The surface covered by this binder, a nanobody, belongs to a glutathione S-transferase from Catellatospora methionotrophica. It includes a short helical stretch with exposed aromatic side chains and, beside it, a strand that runs into a charged loop.

Target sequence: MLIYKILLPSEWAALEQAGQFDGSPFDHASGFVHLSSRDQVAATALRVFGGEPELVVVAVDPRAVTETLRWEESRDRGVFPHVYGPLLRSAVVAVYRVAGAAAVDEALPR

Starting nanobody: QVQLQESGGGLVQAGGSLRLSCAASGRTSSINAAGWFRKAPGKEREFVAAINMGDDITYYADSVKGRFAFSRDNAKNTVYLQMNSLKPEDTAVYYCVAETAYRNYRGRRTFDLYWGQGTQVTVSS

Computed backbone of the complex, before any changes:
Amino acid sequence: MLIYKILLPSEWAALEQAGQFDGSPFDHASGFVHLSSRDQVAATALRVFGGEPELVVVAVDPRAVTETLRWEESRDRGVFPHVYGPLLRSAVVAVYRVAGAAAVDEALPR
Amino acid sequence: QVQLQESGGGLVQAGGSLRLSCAASGRTSSINAAGWFRKAPGKEREFVAAINMGDDITYYADSVKGRFAFSRDNAKNTVYLQMNSLKPEDTAVYYCVAETAYRNYRGRRTFDLYWGQGTQVTVSS
Repeated sequence: MLIYKILLPSEWAALEQAGQFDGSPFDHASGFVHLSSRDQVAATALRVFGGEPELVVVAVDPRAVTETLRWEESRDRGVFPHVYGPLLRSAVVAVYRVAGAAAVDEALPR
Repeated sequence: QVQLQESGGGLVQAGGSLRLSCAASGRTSSINAAGWFRKAPGKEREFVAAINMGDDITYYADSVKGRFAFSRDNAKNTVYLQMNSLKPEDTAVYYCVAETAYRNYRGRRTFDLYWGQGTQVTVSS
């Protein structure tokens, strides 16, 4: 099962230039990159990115981040994928440009 | 469980300053990161600033860098956002957020997010 990171367009552009994504400002404050499962990503987009006119949702193969990936509990929202390290461009297997958080669920495959 | 209470909002002229406070209560020793988001009328929330509780490194949105400064008082379980050189575009409800990290009864790392109720900041031109 793929895991997903919601990026701002500028963050995606920076990832392509650098070959990796080191985390959003809040990811840095937390100490890990916050990702979502397919079932979690749309709700996360609405909760955190609702004000953005465009998002870039990237699909990540969890086998490409095995050494840094941890599935960690949230008390009332299930288990979330956290990556304790960068996301390499090579770990990204699909890229979806989405016109705002409300469009995320429809834009991604099931 | 963590409760967050913001204060310090108000009406201020452009160019002025305000200091927001966010007091935490409950299981505060488990707070891993804290931050501020804001929500203007007709817009969704946007990131303002955050701090890592382990090393005190702070992070800012580009729109507020150089104008806002994050600090904390561990004895009072309180974080602050000093807002200087305020602009009308800074008008919003400001929300404190905290992420907790702790080990549950099975020894598993557990992460949760808590939000305050918000404090209004209005910057008049």

Residues are numbered sequentially along each chain, without an antibody numbering scheme. Every structure here is predicted, and every outcome is computed from those structures rather than measured.

The binder's CDR1 and CDR2 loops meet the helical stretch around target Ala29 and Ser30, while CDR3 reaches from target Phe26 to the strand at Glu72 and Glu73. Each variant is made from the baseline, the best design so far, and compared with it.

## Variant 1: F111Y

The binder bearing F111Y is predicted to perform like the baseline. In CDR3, Phe111 rests against target Phe32, Glu72 and His82 and forms a backbone-to-backbone hydrogen bond with Glu73. Tyrosine keeps all of this, adding hydrogen bonds to target Tyr84 and, through its backbone, Ser74. The site seems to have room for a hydroxyl, but new hydrogen bonds may only repay the cost of displacing water. Phe111 stays.

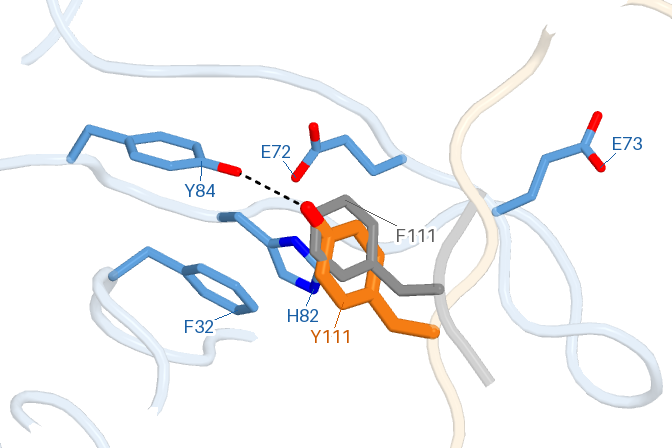
F111Y is shown among target Phe32, Glu72, Glu73, His82 and Tyr84, with the old side chain gray, the new one orange and target residues blue. In every panel, a dashed line is a polar contact in that particular model; the text follows the consensus of the predictions, so the two can differ.

## Variant 2: N32P

In the N32P variant, the predicted interaction with the target is weakened. Asn32 in CDR1 hydrogen-bonds to the backbone of target Ser30, whereas proline only grazes Ala29. Binder Arg109 also loses its backbone bond to target Glu73. Proline has no hydrogen-bond donor and restricts the loop's shape, either of which could explain the decline. The edit is dropped.

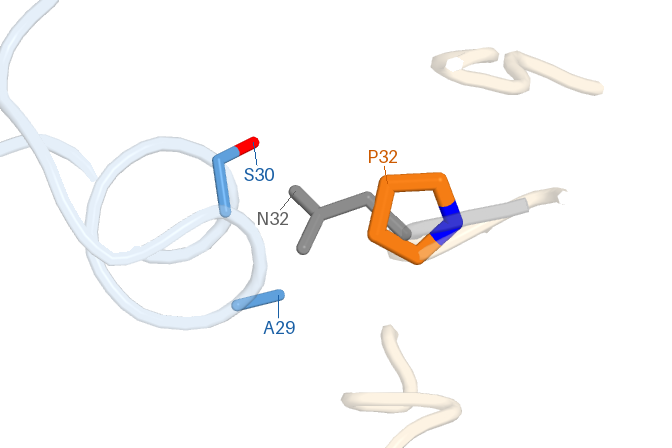
N32P is shown beside target Ala29 and Ser30.

## Variant 3: A33G, L113H

With A33G and L113H, the binder is predicted to grip the target far worse. In the baseline, Ala33 in CDR1 sits against target Ala29, and Leu113 in CDR3 against Phe26. The variant cannot be placed reliably on the target, so its contacts are unknown. Removing a methyl group and putting a polar ring in place of leucine could both erode nonpolar contact, but their effects cannot be separated. Neither edit is kept.

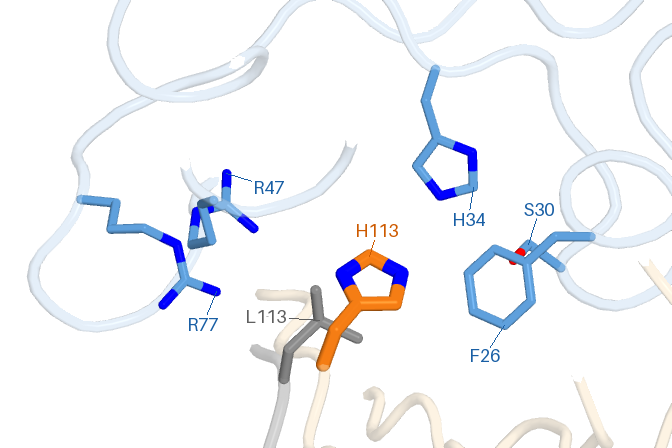
L113H is shown with target Phe26, Ser30, His34, Arg47 and Arg77.

## Variant 4: Y59V, E99Y, F111L

The variant with Y59V, E99Y and F111L is predicted to be strongly affinity-lowering and is set aside. Tyr59 in CDR2 normally covers target His28 and Ala29. Glu99 in CDR3 lies against target Phe26 and hydrogen-bonds to Ser30 and His34, while Phe111 occupies the site by Phe32. No dependable complex emerges. Shrinking two aromatic residues while replacing a well-connected carboxylate with a bulky ring plausibly disturbs several parts of the interface at once.

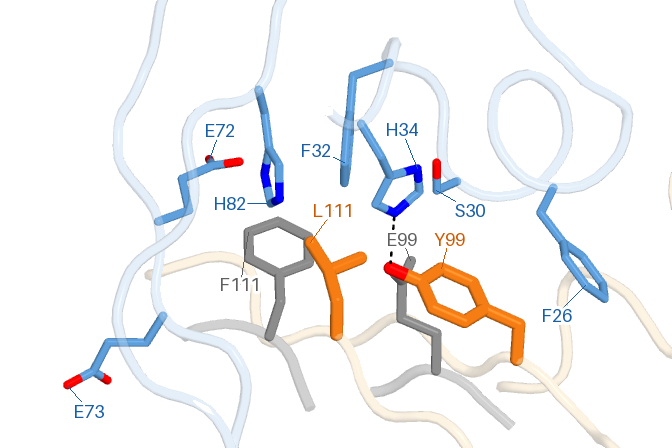
F111L and E99Y are shown with target Phe26, Ser30, Phe32, His34, Glu72, Glu73 and His82.

## Variant 5: A33G, I51Y, T110I

A33G, I51Y and T110I together yield a far looser predicted binder. Ala33 again gives up the methyl group that meets target Ala29. Ile51 in CDR2 only skims that residue, and Thr110 in CDR3 leans on target Glu73. The variant's placement is too uncertain to interpret. A33G has now appeared in two large declines, which makes it a suspect, though it is never tested alone. The baseline is unchanged.

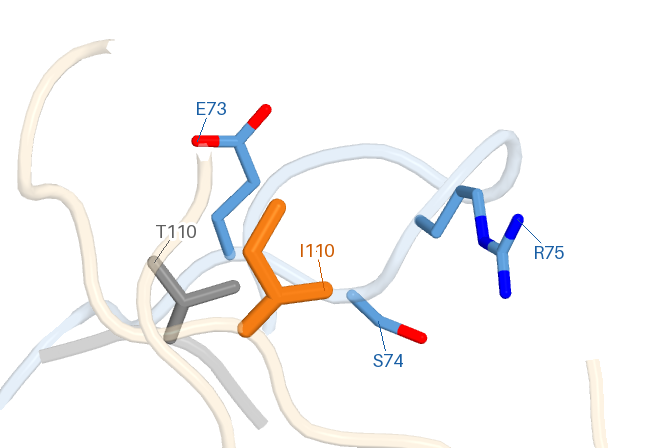
T110I is shown near target Glu73, Ser74 and Arg75.

## Variant 6: T28G

The binder bearing T28G is predicted to outperform the baseline. Neither threonine nor glycine at this CDR1 position makes a lasting contact with the target, so contacts do not explain the gain. Glycine permits backbone angles that threonine disfavors and may let the loop settle more comfortably. T28G enters the baseline.

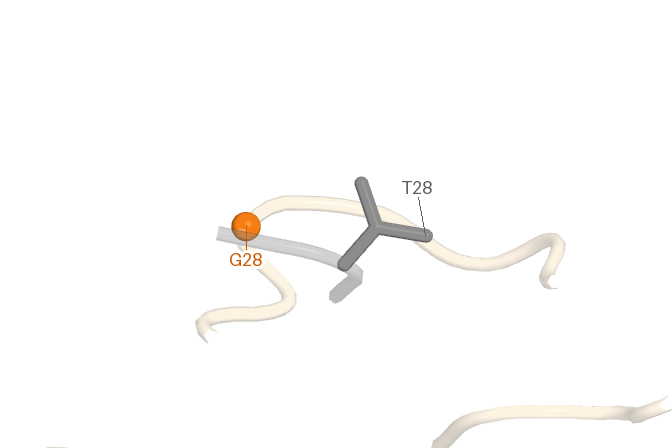
T28G is shown with the previous binder laid onto the variant's pose, and no target residue is near enough to draw.

## Variant 7: D112H

In the D112H variant, the modelled interaction is weakened. Asp112 in CDR3 hydrogen-bonds to target Ser74 and the backbone of Arg75, and also lies against Arg75. Histidine keeps the Arg75 contacts and reaches Arg77, but loses the Ser74 bond. Nearby, binder Phe111 gains a backbone bond to target Arg75, while binder Arg109 loses its own to Glu73. A small acidic side chain probably suits this arginine-bearing loop better than a larger, mostly neutral ring. Asp112 stays.

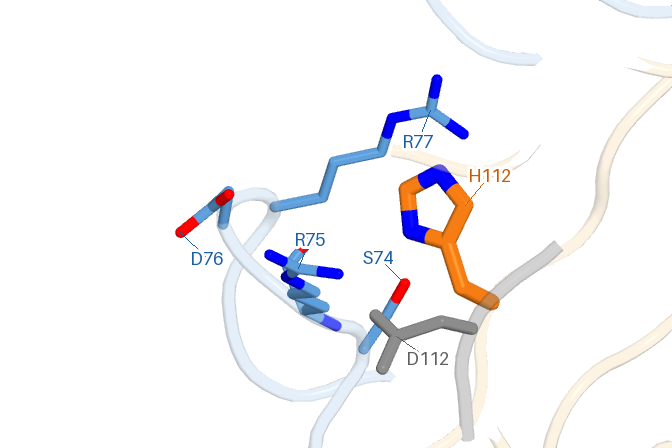
D112H is shown against target Ser74, Arg75, Asp76 and Arg77.

## Variant 8: I51S, Y102K

With I51S and Y102K, the binder is expected to grip the target worse. Serine, like Ile51, only brushes target Ala29. In CDR3, Tyr102 lightly touches target Arg75, and lysine brings a positive charge close to that arginine. Binder Arg108 and Arg109 also lose contacts with target Glu72 and Glu73, including an Arg109–Glu72 salt bridge. Charge repulsion is a plausible cause, although I51S may contribute. Both edits are discarded.

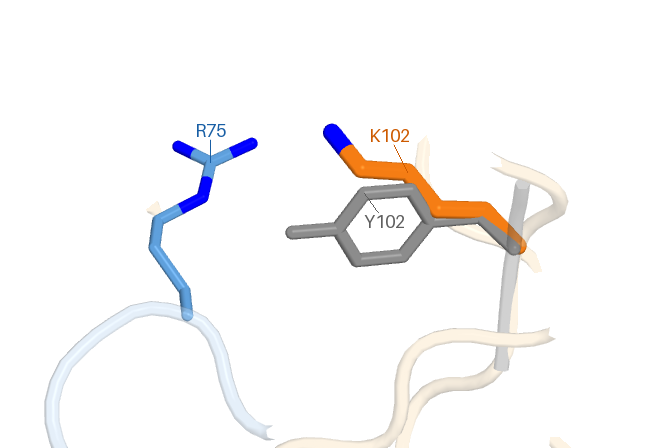
Y102K is shown next to target Arg75.

## Variant 9: S29F, A34M, T110V

The combination of S29F, A34M and T110V is predicted to be affinity-lowering. In CDR1, position 29 has no stable target contact before or after, and methionine loses the faint touch of Ala34 on target Phe26. Val110 lies against target Glu73, Ser74 and Arg75 just as threonine does. Elsewhere, binder Arg108 comes off Glu73 and the Arg109 salt bridge to Glu72 disappears. The bulkier CDR1 residues might shift the loops, but the cause is unresolved. The variant is not carried forward.

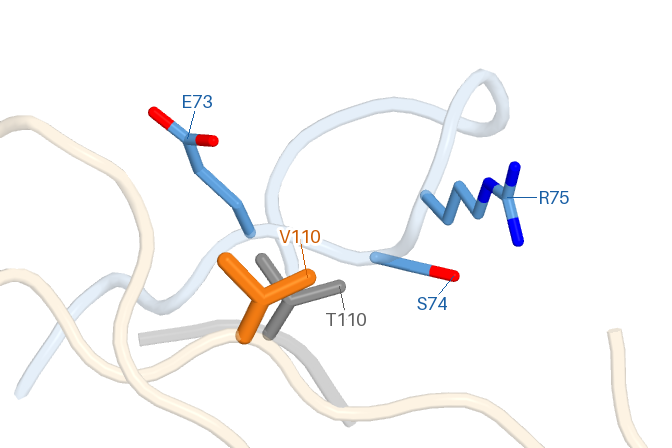
T110V is shown alongside target Glu73, Ser74 and Arg75.

## Variant 10: A50P, Y59G, R108Q

A50P, Y59G and R108Q, applied together, yield a looser predicted binder. In CDR2, Ala50 grazes target Phe26 and Ala29, and proline grazes only Ala29. Gly59 has no ring to cover target His28 and Ala29. In CDR3, Gln108 cannot keep the salt bridge from Arg108 to target Glu73, and Arg109 loses its backbone bond there too. The framework gains contacts, with Lys39 pairing with target Glu52 and Arg45 meeting Leu8 and Phe49, but these apparently do not compensate. The baseline stands.

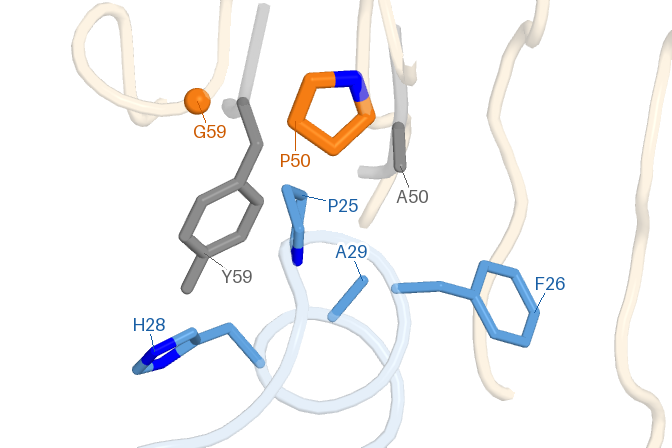
Y59G and A50P are shown with target Pro25, Phe26, His28 and Ala29.

## Variant 11: G54R, R109P

The binder bearing G54R and R109P is predicted to outperform the baseline. Gly54 in CDR2 has no regular contact, whereas arginine reaches the backbone of target Ser30 with a hydrogen bond. Pro109 keeps the backbone bond to target Glu73 but gives up the Glu72 salt bridge and Tyr84 hydrogen bond made by Arg109. It also removes a positive charge from beside target Arg70. The new bond, reduced repulsion or a stiffer CDR3 could each help, and both edits join the baseline.

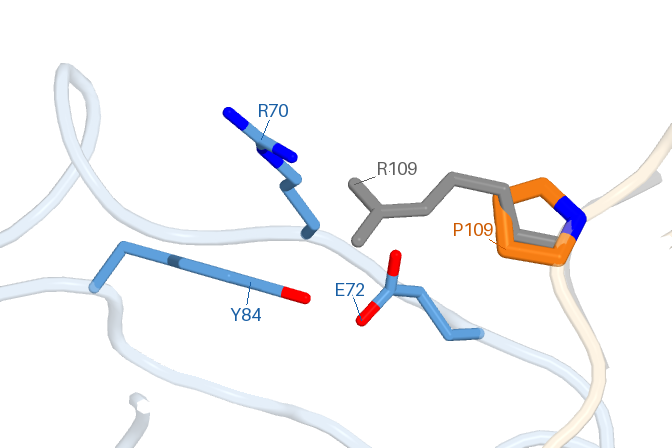
R109P is shown near target Arg70, Glu72 and Tyr84.

## Variant 12: N32V, I51T, P109R

In the variant with N32V, I51T and P109R, the predicted interaction is greatly weakened. Val32 cannot make asparagine's hydrogen bond to target Ser30, and Thr51 remains marginal at Ala29. The restored Arg109 only brushes target Glu73, without the backbone bond that proline makes. New contacts from binder Glu44 to target Leu8 and binder Glu99 to target His34 seem insufficient. Together with N32P, this suggests that Asn32 matters, though the other edits may share the blame. None is kept.

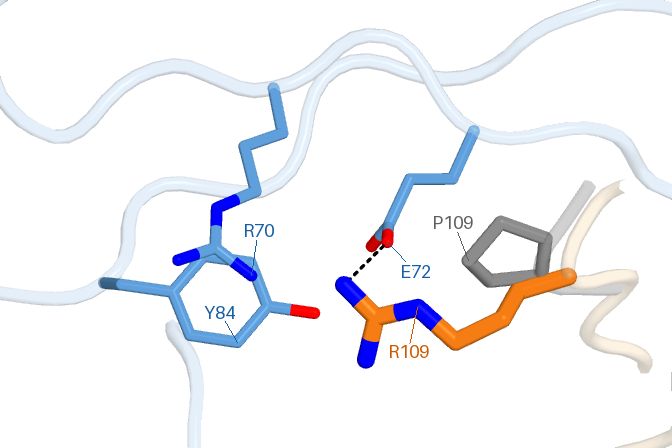
P109R is shown with target Arg70, Glu72 and Tyr84.

## Variant 13: A50F, I51Y, N104S

With A50F, I51Y and N104S, the binder is modelled to grip the target far worse. Ala50 and Ile51 sit at the fringe of target Ala29, and Asn104 in CDR3 hydrogen-bonds to target Glu73. No trustworthy arrangement is found for the variant. Adjacent aromatic rings may crowd CDR2, and serine may be too short to reach Glu73. The edits are dropped.

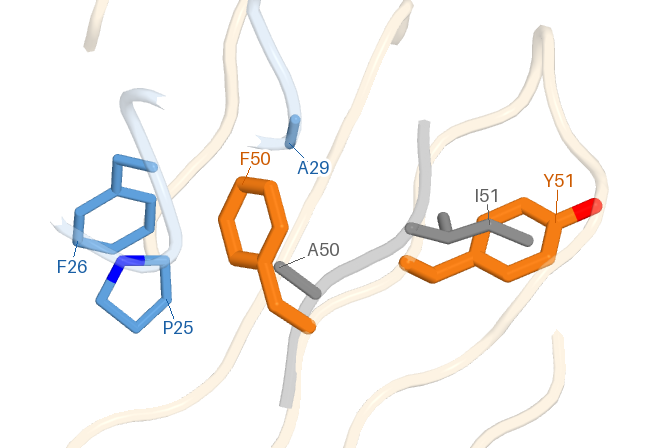
A50F and I51Y are shown near target Pro25, Phe26 and Ala29.

## Variant 14: I51R, Y102H

The pair I51R and Y102H is predicted to be affinity-preserving. Arg51 skims target Ala29 as isoleucine does, so size alone is unlikely to explain the declines involving I51Y. Tyr102 hydrogen-bonds to target Arg75 in this baseline, while histidine only grazes it. Pro109 loses its backbone bond to target Glu73, but binder Glu44, Ala50 and Asp112 settle against target Leu8, Phe26 and Ser74, respectively. These changes may cancel, and the baseline is retained.

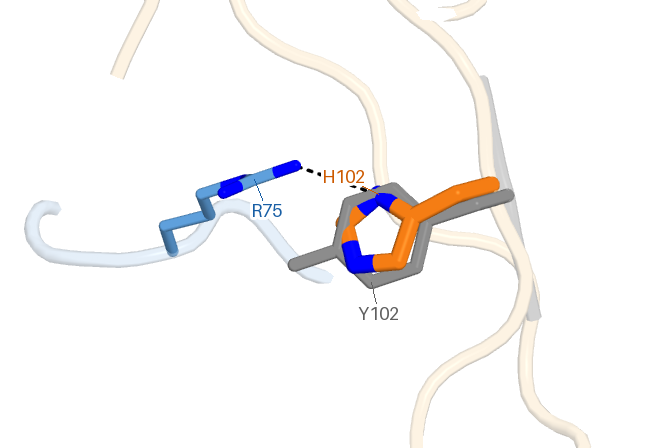
Y102H is shown beside target Arg75.

## Variant 15: A34V, R54W, N104S

A34V, R54W and N104S yield a much looser predicted binder. Val34 touches target Phe26 as lightly as alanine does. Trp54 loses arginine's hydrogen bond to target Ser30, and Ser104 loses asparagine's to Glu73. Pro109 also loses its backbone bond to Glu73, although Asp112 gains contact with target Ser74. Releasing polar anchors on both the helical stretch and the strand could explain so large a decline. The variant is set aside.

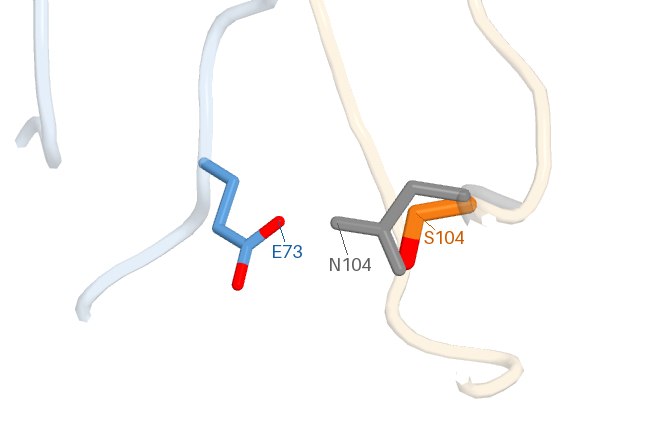
N104S is shown next to target Glu73.

## Variant 16: I31L, T110V, L113I

The binder bearing I31L, T110V and L113I is predicted to outperform the baseline. Position 31 in CDR1 stays clear of the target, and Val110 keeps threonine's contacts with target Glu73 and Ser74. Ile113 retains target Phe26 and also meets His34, perhaps because its branching fits the surface better. The backbone of binder Arg27 gains a hydrogen bond to target Arg75, and Asp112 settles against Ser74, while Pro109 loses its bond to Glu73. No edit can take sole credit, but T110V, also present in variant 9, is evidently tolerable here. All three are carried forward.

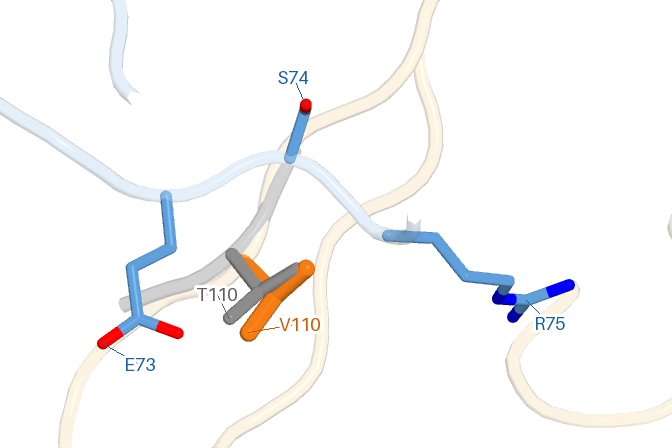
T110V is shown with target Glu73, Ser74 and Arg75.

## Variant 17: R54G, P109R, F111L

In the variant with R54G, P109R and F111L, the computed interaction is weakened. Gly54 loses the hydrogen bond to target Ser30. Pro109 is only lightly engaged with target Glu72 and Glu73, whereas arginine recovers the Glu72 salt bridge and Tyr84 hydrogen bond. Leu111 keeps the same partners as phenylalanine, though it may fill the space less fully. The decline is consistent with variant 11, whose edits are reversed here, but F111L prevents a clean comparison. The baseline stays.

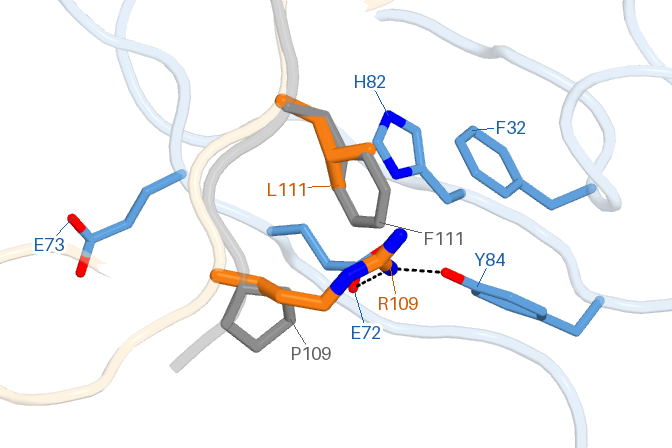
F111L and P109R are shown among target Phe32, Glu72, Glu73, His82 and Tyr84.

## The final design and its target

The best design overall is variant 16, which carries T28G, I31L, G54R, R109P, T110V and L113I. It is predicted to bind far better than the starting nanobody, and its interface is modelled with confidence.

Final sequence: QVQLQESGGGLVQAGGSLRLSCAASGRGSSLNAAGWFRKAPGKEREFVAAINMRDDITYYADSVKGRFAFSRDNAKNTVYLQMNSLKPEDTAVYYCVAETAYRNYRGRPVFDIYWGQGTQVTVSS

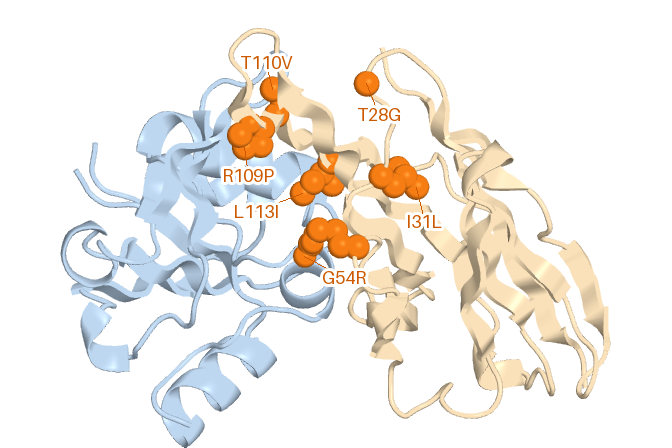
The final complex is shown with the target pale blue, the binder pale orange and the side chains that differ from the start as orange spheres.

On the helical stretch, the predictions favor close nonpolar cover of target Pro25, Phe26, His28 and Ala29, supplied by binder Ala33, Phe47, Tyr59, Val97 and Ile113. Hydrogen bonds border this patch. Binder Asn32, Asn52 and Arg54 bond to the backbone of target Ala29 or Ser30, and binder Glu99 bonds to Ser30 and His34.

Along the strand and loop, they favor phenylalanine or tyrosine at binder position 111, against target Phe32 and His82, with its backbone paired to Glu73. They also favor Asn104 reaching target Glu73 and the small, acidic Asp112 beside Ser74 and Arg75. Glycine at binder position 28 helps without touching the target, and proline at 109 is favored in company with Arg54.

The predictions argue against replacing Asn32 with a side chain that cannot hydrogen-bond, or Asp112 with histidine. More tentatively, since the edits come in groups, they disfavor glycine at binder positions 33 and 59, aromatic rings at 50 and 51, and lysine at 102 beside target Arg75.